The target was the exosome complex component Csl4 from Candidatus Marsarchaeota.

Target sequence: MTEEIVVPGEAVGVVEEYISQDNIYEDDGVLRSLVTGKVVKNKITHTIKVEKLTEKPKLPKKGDTVFAVVIEVKPKIATLEIYSLNGYSLYQEFKPPFIGLLPVSLVSTQRVENLEKLLVPSDLVLAKVVSQKPPFILSTDKDELGVIMASCVECGHTLYLVGQKLVCPNCKTLNVRKLSSNYIFKQNIKIRPQKEMKLDGNS

Starting minibinder sequence: MKKSKKEFSKFGIDVKALEKAMEKQDKEFQKRLKEFEKEMKKNGFSKKSRKKYRRKMFRSLARAQLKILLEFLKKQQ

Predicted structure:
Amino acid sequence: MTEEIVVPGEAVGVVEEYISQDNIYEDDGVLRSLVTGKVVKNKITHTIKVEKLTEKPKLPKKGDTVFAVVIEVKPKIATLEIYSLNGYSLYQEFKPPFIGLLPVSLVSTQRVENLEKLLVPSDLVLAKVVSQKPPFILSTDKDELGVIMASCVECGHTLYLVGQKLVCPNCKTLNVRKLSSNYIFKQNIKIRPQKEMKLDGNS
Amino acid sequence: MKKSKKEFSKFGIDVKALEKAMEKQDKEFQKRLKEFEKEMKKNGFSKKSRKKYRRKMFRSLARAQLKILLEFLKKQQ
């Protein structure tokens, strides 16, 4: 816990474990810090960097991947709240969150005419920032971007990915989203098998 | 020693541990939602008003869920 601060020349990792980024140099297979600062590791991208102690808090920038919550969905645009940067090991919450806008043209590589079919208020989304200043413009037109966790519109229960659709274990309803390949909950013990249970109502 | 197989998300999160944390939040929300629906029916609120308050409840749920997720991500440090 107290090893997050390093000095110049201090070993922070090995090339077999991490791809080096800011303020790191390689010395015979060992990754070392160029500066005094805080070591930041990203287990998703397997990257490592050192942030100088004097660096100001980061803001969302073009190219950043962010964690966001869908607040409002209209046919042509959705409004999201950006709460954190992905890949920053501290995952510090923005307070207040930044506002992001997700246009229908940027939600998928396939043509989409109505966002309301793919996003629901309360969805947790992994998105990429494609603009430089507020309000930030977001994109989910990559397979790894999109909804990573969602709740049932009827009861609020966390949804589970079964096959290619989201299923509510409480209501047994099917839900459609623009899914990220990073969707967290991929199976649900409570709804096996749904068809054998003979759902009497239509979803 | 262990028979259970840990599953990790692509974020490196223990999915079962996150599921347990979400289960408590889900149960509390479902109870509050049922109470809200009962109260709105009892008081004859309009469809527009019910939709507005329902949206606020779901927004609050999403923020709570994100906070739980961020706490799990921080523990990966």
């Amino acid at each position: 816990m107290t090893e997050e601060i390093v000095v110049p020349g201090e070993a922070v990792g090995v090339v077999e474990e991490y791809i080096s980024q800011d303020n790191i140099y390689e010395d015979d297979g060992v990754l070392r810090s160029l500066v005094t600062g805080k070591v930041v590791k990203n287990k998703i991208t397997h990257t490592i960097k050192v942030e100088k102690l004097t660096e100001k808090p980061k803001l969302p920038k073009k190219g950043d991947t962010v964690f966001a919550v869908v607040i409002e969905v209209k046919p042509k645009i959705a409004t999201l709240e950006i709460y954190s940067l992905n890949g920053y090991s501290l995952y510090q919450e923005f307070k207040p969150p930044f506002i992001g806008l997700l246009p229908v043209s940027l939600v998928s590589t396939q043509r989409v005419e109505n966002l309301e079919k793919l996003l629901v208020p309360s969805d947790l989304v992994l998105a990429k920032v494609v603009s430089q200043k507020p309000p930030f413009i977001l994109s989910t037109d990559k397979d790894e971007l999109g909804v990573i966790m969602a709740s049932c519109v009827e009861c609020g229960h966390t949804l589970y990915l079964v096959g290619q659709k989201l299923v509510c274990p409480n209501c047994k309803t099917l839900n459609v989203r623009k899914l990220s390949s990073n969707y967290i909950f991929k199976q649900n013990i409570k709804i096996r098998p749904q068809k054998e249970m003979k759902l009497d109502g239509n979803s | 020693m262990k028979k259970s197989k840990k599953e990790f998300s692509k974020f490196g999160i223990d999915v079962k541990a996150l599921e347990k944390a979400m289960e408590k939040q889900d149960k509390e929300f479902q109870k509050r939602l049922k109470e809200f629906e009962k109260e709105m029916k009892k008081n004859g609120f309009s469809k527009k008003s019910r939709k507005k308050y329902r949206r606020k409840m779901f927004r609050s749920l999403a923020r709570a869920q994100l906070k739980i997720l961020l706490e799990f991500l921080k523990k990966q440090q």

Every structure and outcome here was computed, and none was tested at the bench.

The first variant made two replacements in the binder, Ser4Asn and Leu66Met, and was predicted to bind more tightly than the starting design. Leu66, on the second helix, had rested against the target's Val69, Tyr83 and Leu124. Methionine kept these partners and also reached Phe67 and Ala68. Loop position 4 had no lasting contact either way, so the longer, more flexible side chain on this hydrophobic patch was the likelier cause. The variant became the incumbent, with both replacements carried forward.

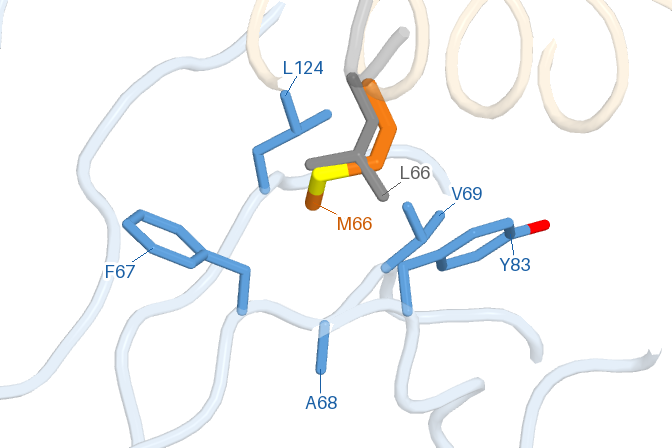
Leu66Met, with the old side chain in gray, the new one in orange, and target residues Phe67, Ala68, Val69, Tyr83 and Leu124 in blue. In every panel, a dashed line is a polar contact in that particular model; only those that persist from model to model count as bonds in the text.

Phe29Met, Arg63Lys and Leu70Tyr came next, and the calculation strongly disfavored them. Lysine kept the charge of Arg63 but lost its salt bridge to the target's Glu81, which paired with binder Arg59 instead. Met29 only grazed target Gly156, where phenylalanine had packed. Tyr70 added a hydrogen bond to the backbone of target Tyr91, but binder Lys74 lost contact with that residue. Any of the three could have contributed.

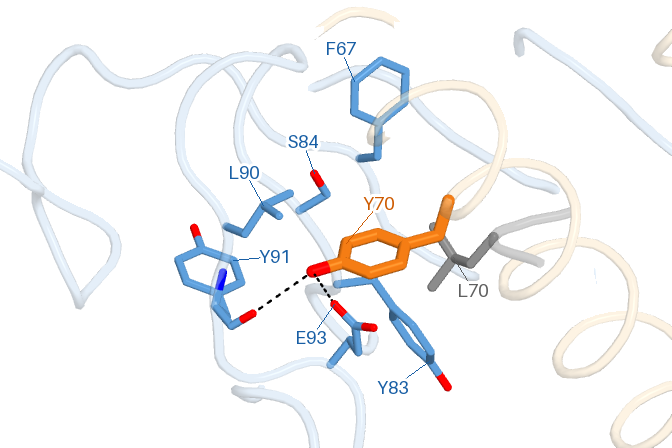
Leu70Tyr among target residues including Tyr83, Ser84, Tyr91 and Glu93.

Glu7Asp with Glu19Gly left predicted binding about the same, and the incumbent stayed. Neither acid at position 7 held the target steadily. Glu19, on the first helix, had hydrogen-bonded to the target's Tyr160 and lain against both it and Phe185. Glycine gave up nearly all of this, suggesting that those contacts were dispensable.

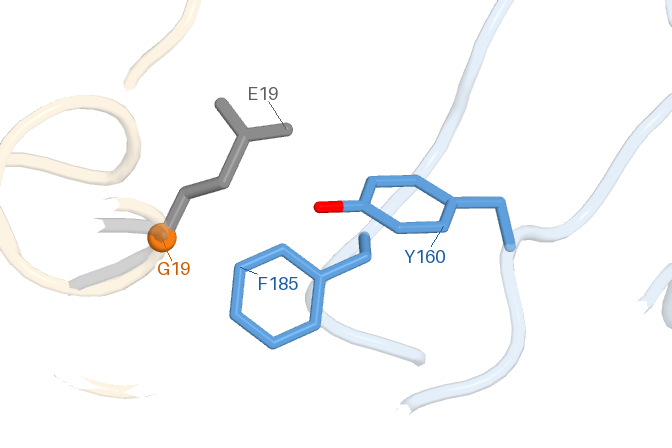
Glu19Gly beside the target's Tyr160 and Phe185.

The combination of Lys10Ala, Arg59Met and Ala62Gly was predicted to improve binding. Ala10 still met the target's Asn182. Met59 lost arginine's hydrogen bond to the backbone of target Ile71 but stayed against that residue, now as a nonpolar partner. Ala62 had sat on target Ser122, whereas glycine only brushed Val69, Ser122 and Leu124. Binder Gln65 and Leu69 gained contact with Leu124, although Leu69 left target Phe67 and Ile184. Removing a methyl group may have let the helix settle differently, but no replacement was tested alone. All three entered the new incumbent.

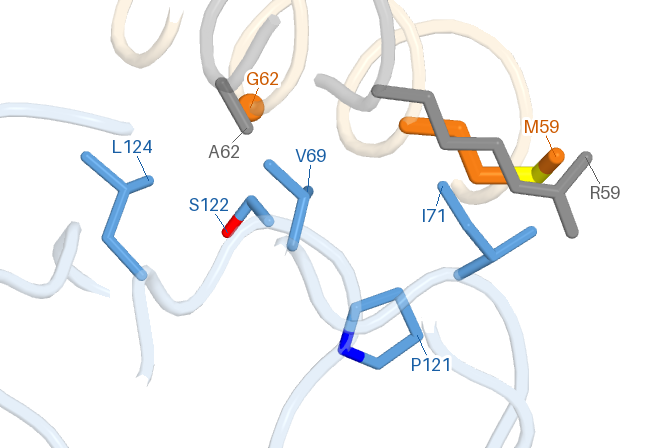
Ala62Gly and Arg59Met with the target's Val69, Ile71, Pro121, Ser122 and Leu124.

A variant carrying Glu19Pro, Arg54His and Leu73Gln was predicted to bind more weakly. Arg54 had donated hydrogen bonds to the target backbone at Val153 and Glu154, and the shorter histidine made neither. Leu73 had lain against the target's aromatic Phe67 and Tyr91, while polar glutamine scarcely reached Phe67. Pro19 lost the bond to target Tyr160, but glycine had done so without evident cost, so any harm from proline more plausibly came from straining the helix.

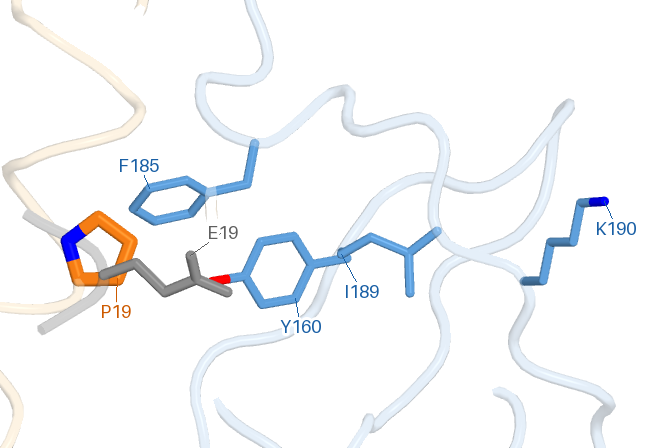
Glu19Pro near the target's Tyr160, Phe185, Ile189 and Lys190.

The calculation was largely indifferent to Met22Ile, Glu37Arg and Met59Leu, and they were not kept. Position 22 exchanged the target's Met149 and Phe185 for Thr158. Arg37 found the backbone of target Glu154, where glutamate had had no regular partner, and Leu59 touched target Pro121 as well as Ile71. Gains and losses may have cancelled, or each may have mattered little.

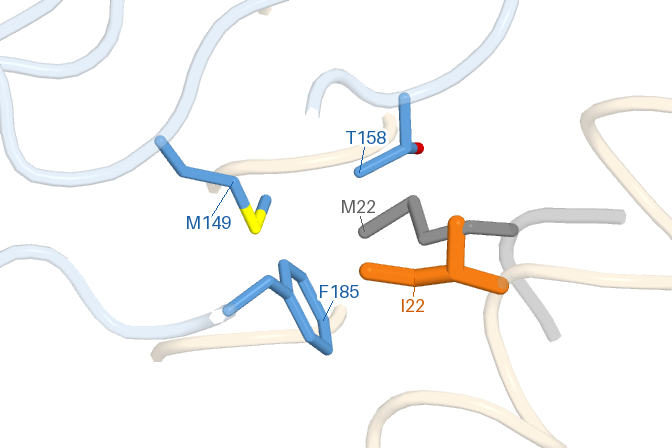
Met22Ile with the target's Met149, Thr158 and Phe185.

Pairing Gln30Asn with Met59Leu made no appreciable difference to predicted binding. Gln30 had only skimmed the target's Cys155, His157 and Asn170, and the shorter asparagine skimmed just Cys155 and Asn170. Leu59 again added target Pro121, while binder Gln65 lost target Met149. The incumbent retained its methionine.

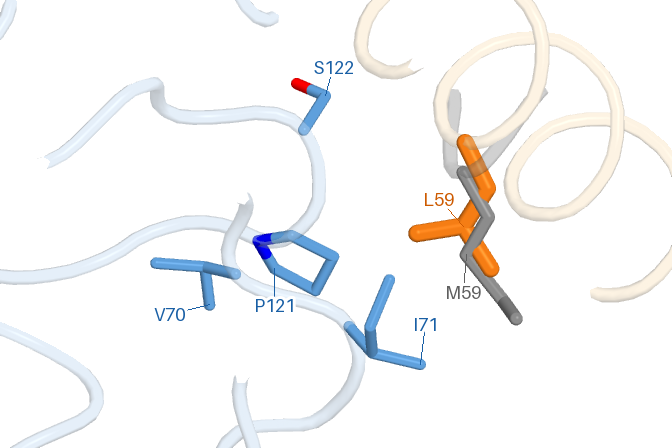
Met59Leu beside the target's Val70, Ile71, Pro121 and Ser122.

Glu7Arg, Arg55Glu and Leu70Ile together were neither favored nor disfavored. Arg7 gained a hydrogen bond to the backbone of target Lys186, and reversing the charge at 55 removed only faint contacts with target Glu72 and Pro121. Ile70 stayed on the target's Tyr83 and Glu93, trading Tyr91 for Ser84. Another aliphatic side chain of the same size thus seemed acceptable there.

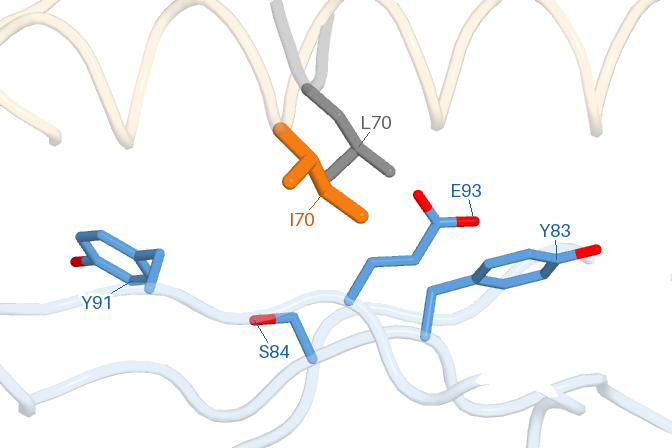
Leu70Ile with the target's Tyr83, Ser84, Tyr91 and Glu93.

With Glu7Ser, Phe11Gln and Arg55Asn, predicted binding was again essentially unchanged. Phe11 had nestled among the target's Ile44, Phe67, Leu126, Ile148, Asn182 and Ile184, and glutamine held none of them. However, the binder's Phe8 moved onto Phe67 and Ile148, and its backbone hydrogen-bonded to target Asn86. One aromatic ring apparently stood in for another on this largely hydrophobic surface. Ser7 and Asn55 made only glancing contacts, and the incumbent remained.

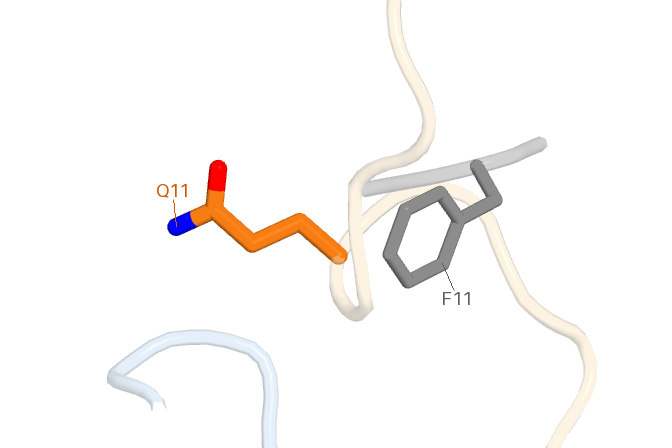
Phe11Gln, with the old binder laid onto the new pose and no target residue near enough to be drawn.

Arg63Val, Gln65Glu and Leu70Phe were predicted to impair binding. Valine, short and uncharged, could not keep the salt bridge to the target's Glu81. Glu65 preserved the hydrogen bond to target Ser151 and the contact with Leu124 but lost Met149. Phe70 traded target Tyr91 for Ser84, as the tolerated isoleucine had. The missing salt bridge was therefore a reasonable suspect, though the new charge at 65 or the ring's bulk at 70 could also have counted.

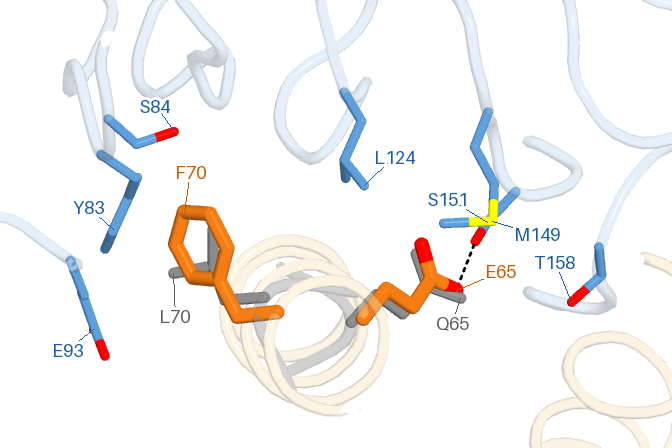
Gln65Glu and Leu70Phe among target residues including Tyr83, Glu93, Leu124, Met149 and Ser151.

The variant with Val15Phe, Met59Ile and Lys74Trp came out level with the incumbent in the calculation. Phe15 kept the target's Phe185 and added Ile189, Ile59 added Pro121 to Ile71, and Trp74 leaned on Tyr91 as lysine had. The larger hydrophobic groups at 15 and 74 brought no evident advantage in this combination.

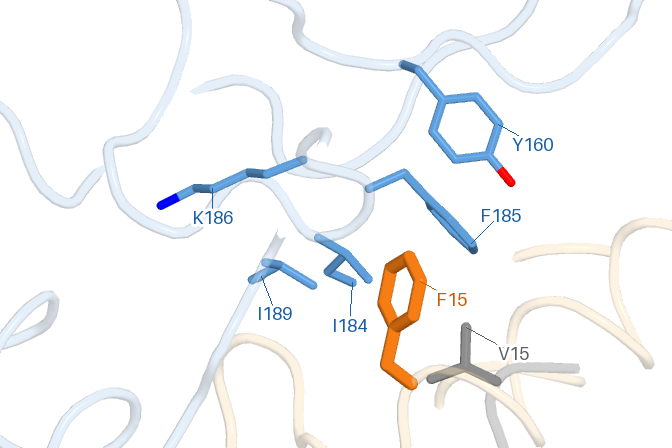
Val15Phe near target residues including Ile184, Phe185 and Ile189.

Leu18Phe and Met59Leu also left the prediction about where it was. The ring at 18 retained the target's Ile184 and Phe185 and extended to Met149, while Leu59 once more covered Ile71 and Pro121. Elsewhere, contacts shifted both ways, with binder Phe58 gaining target Cys155 and binder Leu69 losing target Leu124.

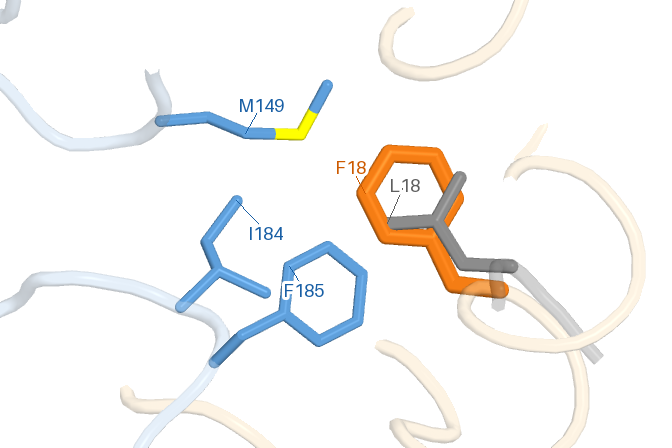
Leu18Phe with the target's Met149, Ile184 and Phe185.

The calculation disfavored Ser9Pro, Leu70Tyr and Gln77Ile. Pro9 lost serine's contact with the target's Ile184. Tyr70 left target Tyr83, Tyr91 and Glu93 for Leu90, perhaps because its ring fitted poorly where leucine had sat. Gln77 had hydrogen-bonded to the backbone of target Leu90, which an isoleucine side chain cannot do, and Ile77 lay against target Tyr88 instead. With all three sites disturbed, the cause could not be narrowed to one.

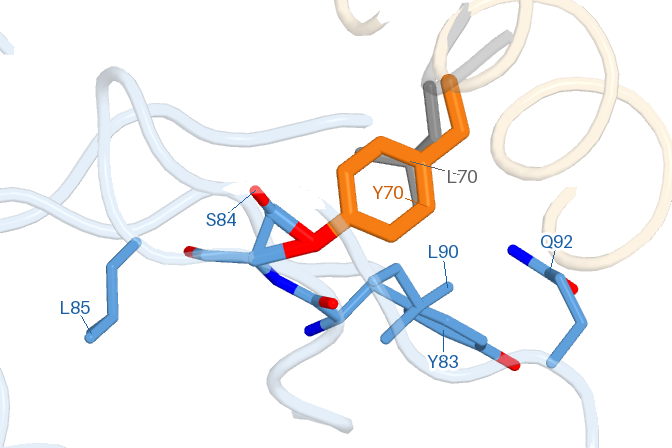
Leu70Tyr, with the old binder laid onto the new pose, near the target's Tyr83, Ser84, Leu85, Leu90 and Gln92.

Val15Ile with Leu18Phe had little effect on predicted binding. Ile15 met the target's Phe185 just as valine had, and Phe18 again added Met149. No contacts changed elsewhere, which strengthened the impression that this surface accepted larger hydrophobic residues without rewarding them.

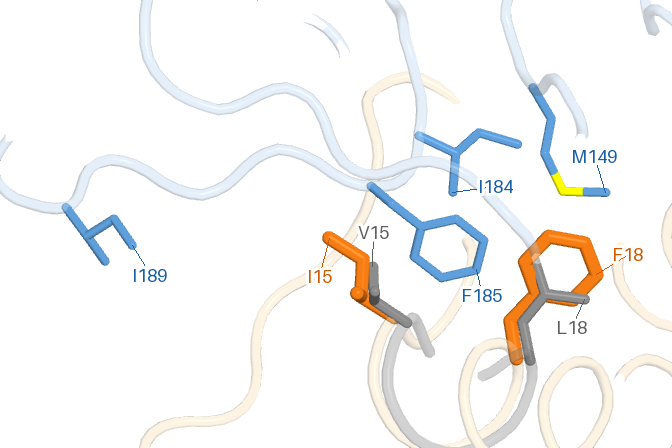
Leu18Phe and Val15Ile beside the target's Met149, Ile184, Phe185 and Ile189.

A variant combining Glu7Lys and Gln30Asn was predicted to bind about as well as the incumbent, which stayed in place. Lys7 just grazed the target's Lys186, where glutamate had had no stable contact, and Asn30 remained loosely beside Cys155 and Asn170. Both positions appeared peripheral.

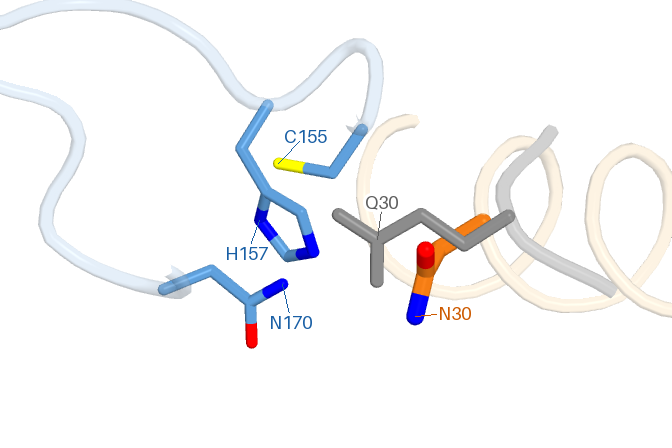
Gln30Asn with the target's Cys155, His157 and Asn170.

Arg54Tyr, Leu61Val and Met66Gln gave a variant predicted to bind more weakly. Tyrosine, like histidine earlier, lost the hydrogen bonds to the target backbone at Val153 and Glu154. The shorter Val61 hardly reached target Gly156, on which leucine had rested. Gln66 kept target Val69 and Tyr83 but gave up Phe67, Ala68 and Leu124, as might be expected of a polar amide on a hydrophobic patch. Each loss could have played a part.

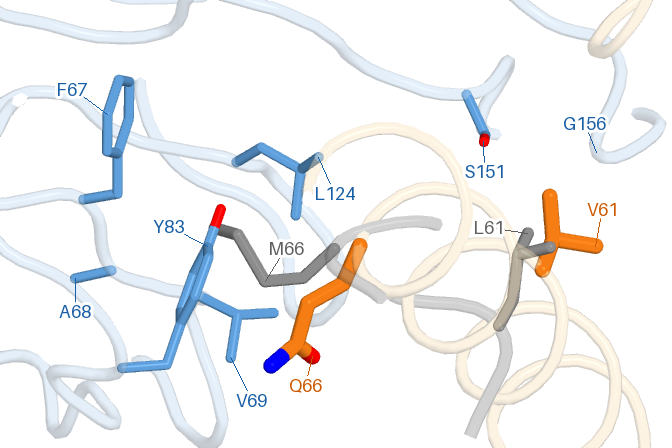
Met66Gln and Leu61Val among target residues including Phe67, Val69, Tyr83, Leu124 and Gly156.

Glu19Leu and Gly62Phe were predicted to impair binding severely. Leu19 lost the hydrogen bond to the target's Tyr160 but still lay against it and Phe185, retaining more than the tolerated glycine had. Suspicion therefore fell on Phe62, which put a large ring against target Ser122 where there had been no side chain. It may have wedged the helix out of position, consistent with binder Phe29 losing target Gly156, although the replacements were not separated.

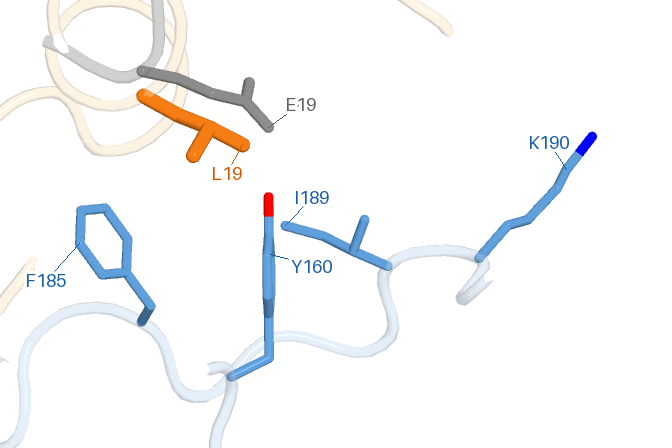
Glu19Leu near the target's Tyr160, Phe185, Ile189 and Lys190.

The best design overall carried Ser4Asn, Lys10Ala, Arg59Met, Ala62Gly and Leu66Met. It was predicted to bind more tightly than the starting design, and its interface was modelled with confidence.

Final sequence: MKKNKKEFSAFGIDVKALEKAMEKQDKEFQKRLKEFEKEMKKNGFSKKSRKKYRRKMFMSLGRAQMKILLEFLKKQQ

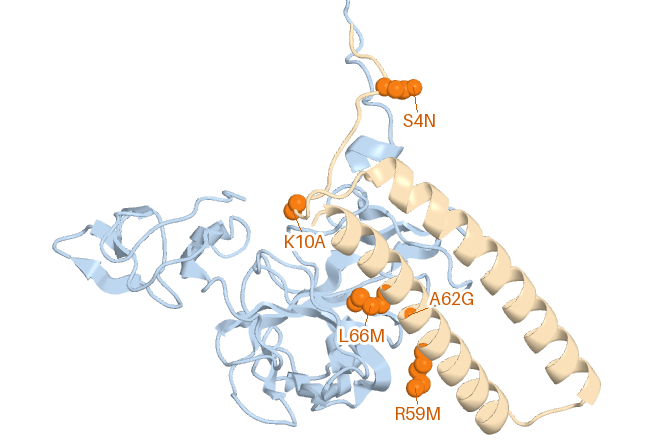
The whole final complex, with the target in pale blue, the binder in pale orange and the side chains that differ from the start as orange spheres.

Taken together, the predictions favored a second helix presenting nonpolar side chains to the target's strands. That meant methionine at binder position 66 against Phe67, Val69, Tyr83 and Leu124, a minimal residue at 62 opposite Ser122, and methionine, leucine or isoleucine at 59 beside Ile71. Leucine or isoleucine suited position 70, and leucine suited 73. Around this core, the favored designs kept binder Arg63 paired with target Glu81, Arg54 bonded to the backbone of Val153 and Glu154, and Gln65 bonded to Ser151.

On the first helix, hydrophobic residues at 15 and 18 covered the target's Phe185, with no predicted benefit from enlarging them. The binder's preceding loop supplied a phenylalanine to target Phe67 and Ile148, from position 11 or alternatively 8, while binder positions 7, 30 and 55 tolerated change. The predictions argued against bulk at 62, aromatic rings at 70, polar residues at 66 or 73, proline at 19, and the loss of arginine at 54 or 63, though each of these cautions was inferred from variants carrying several replacements at once.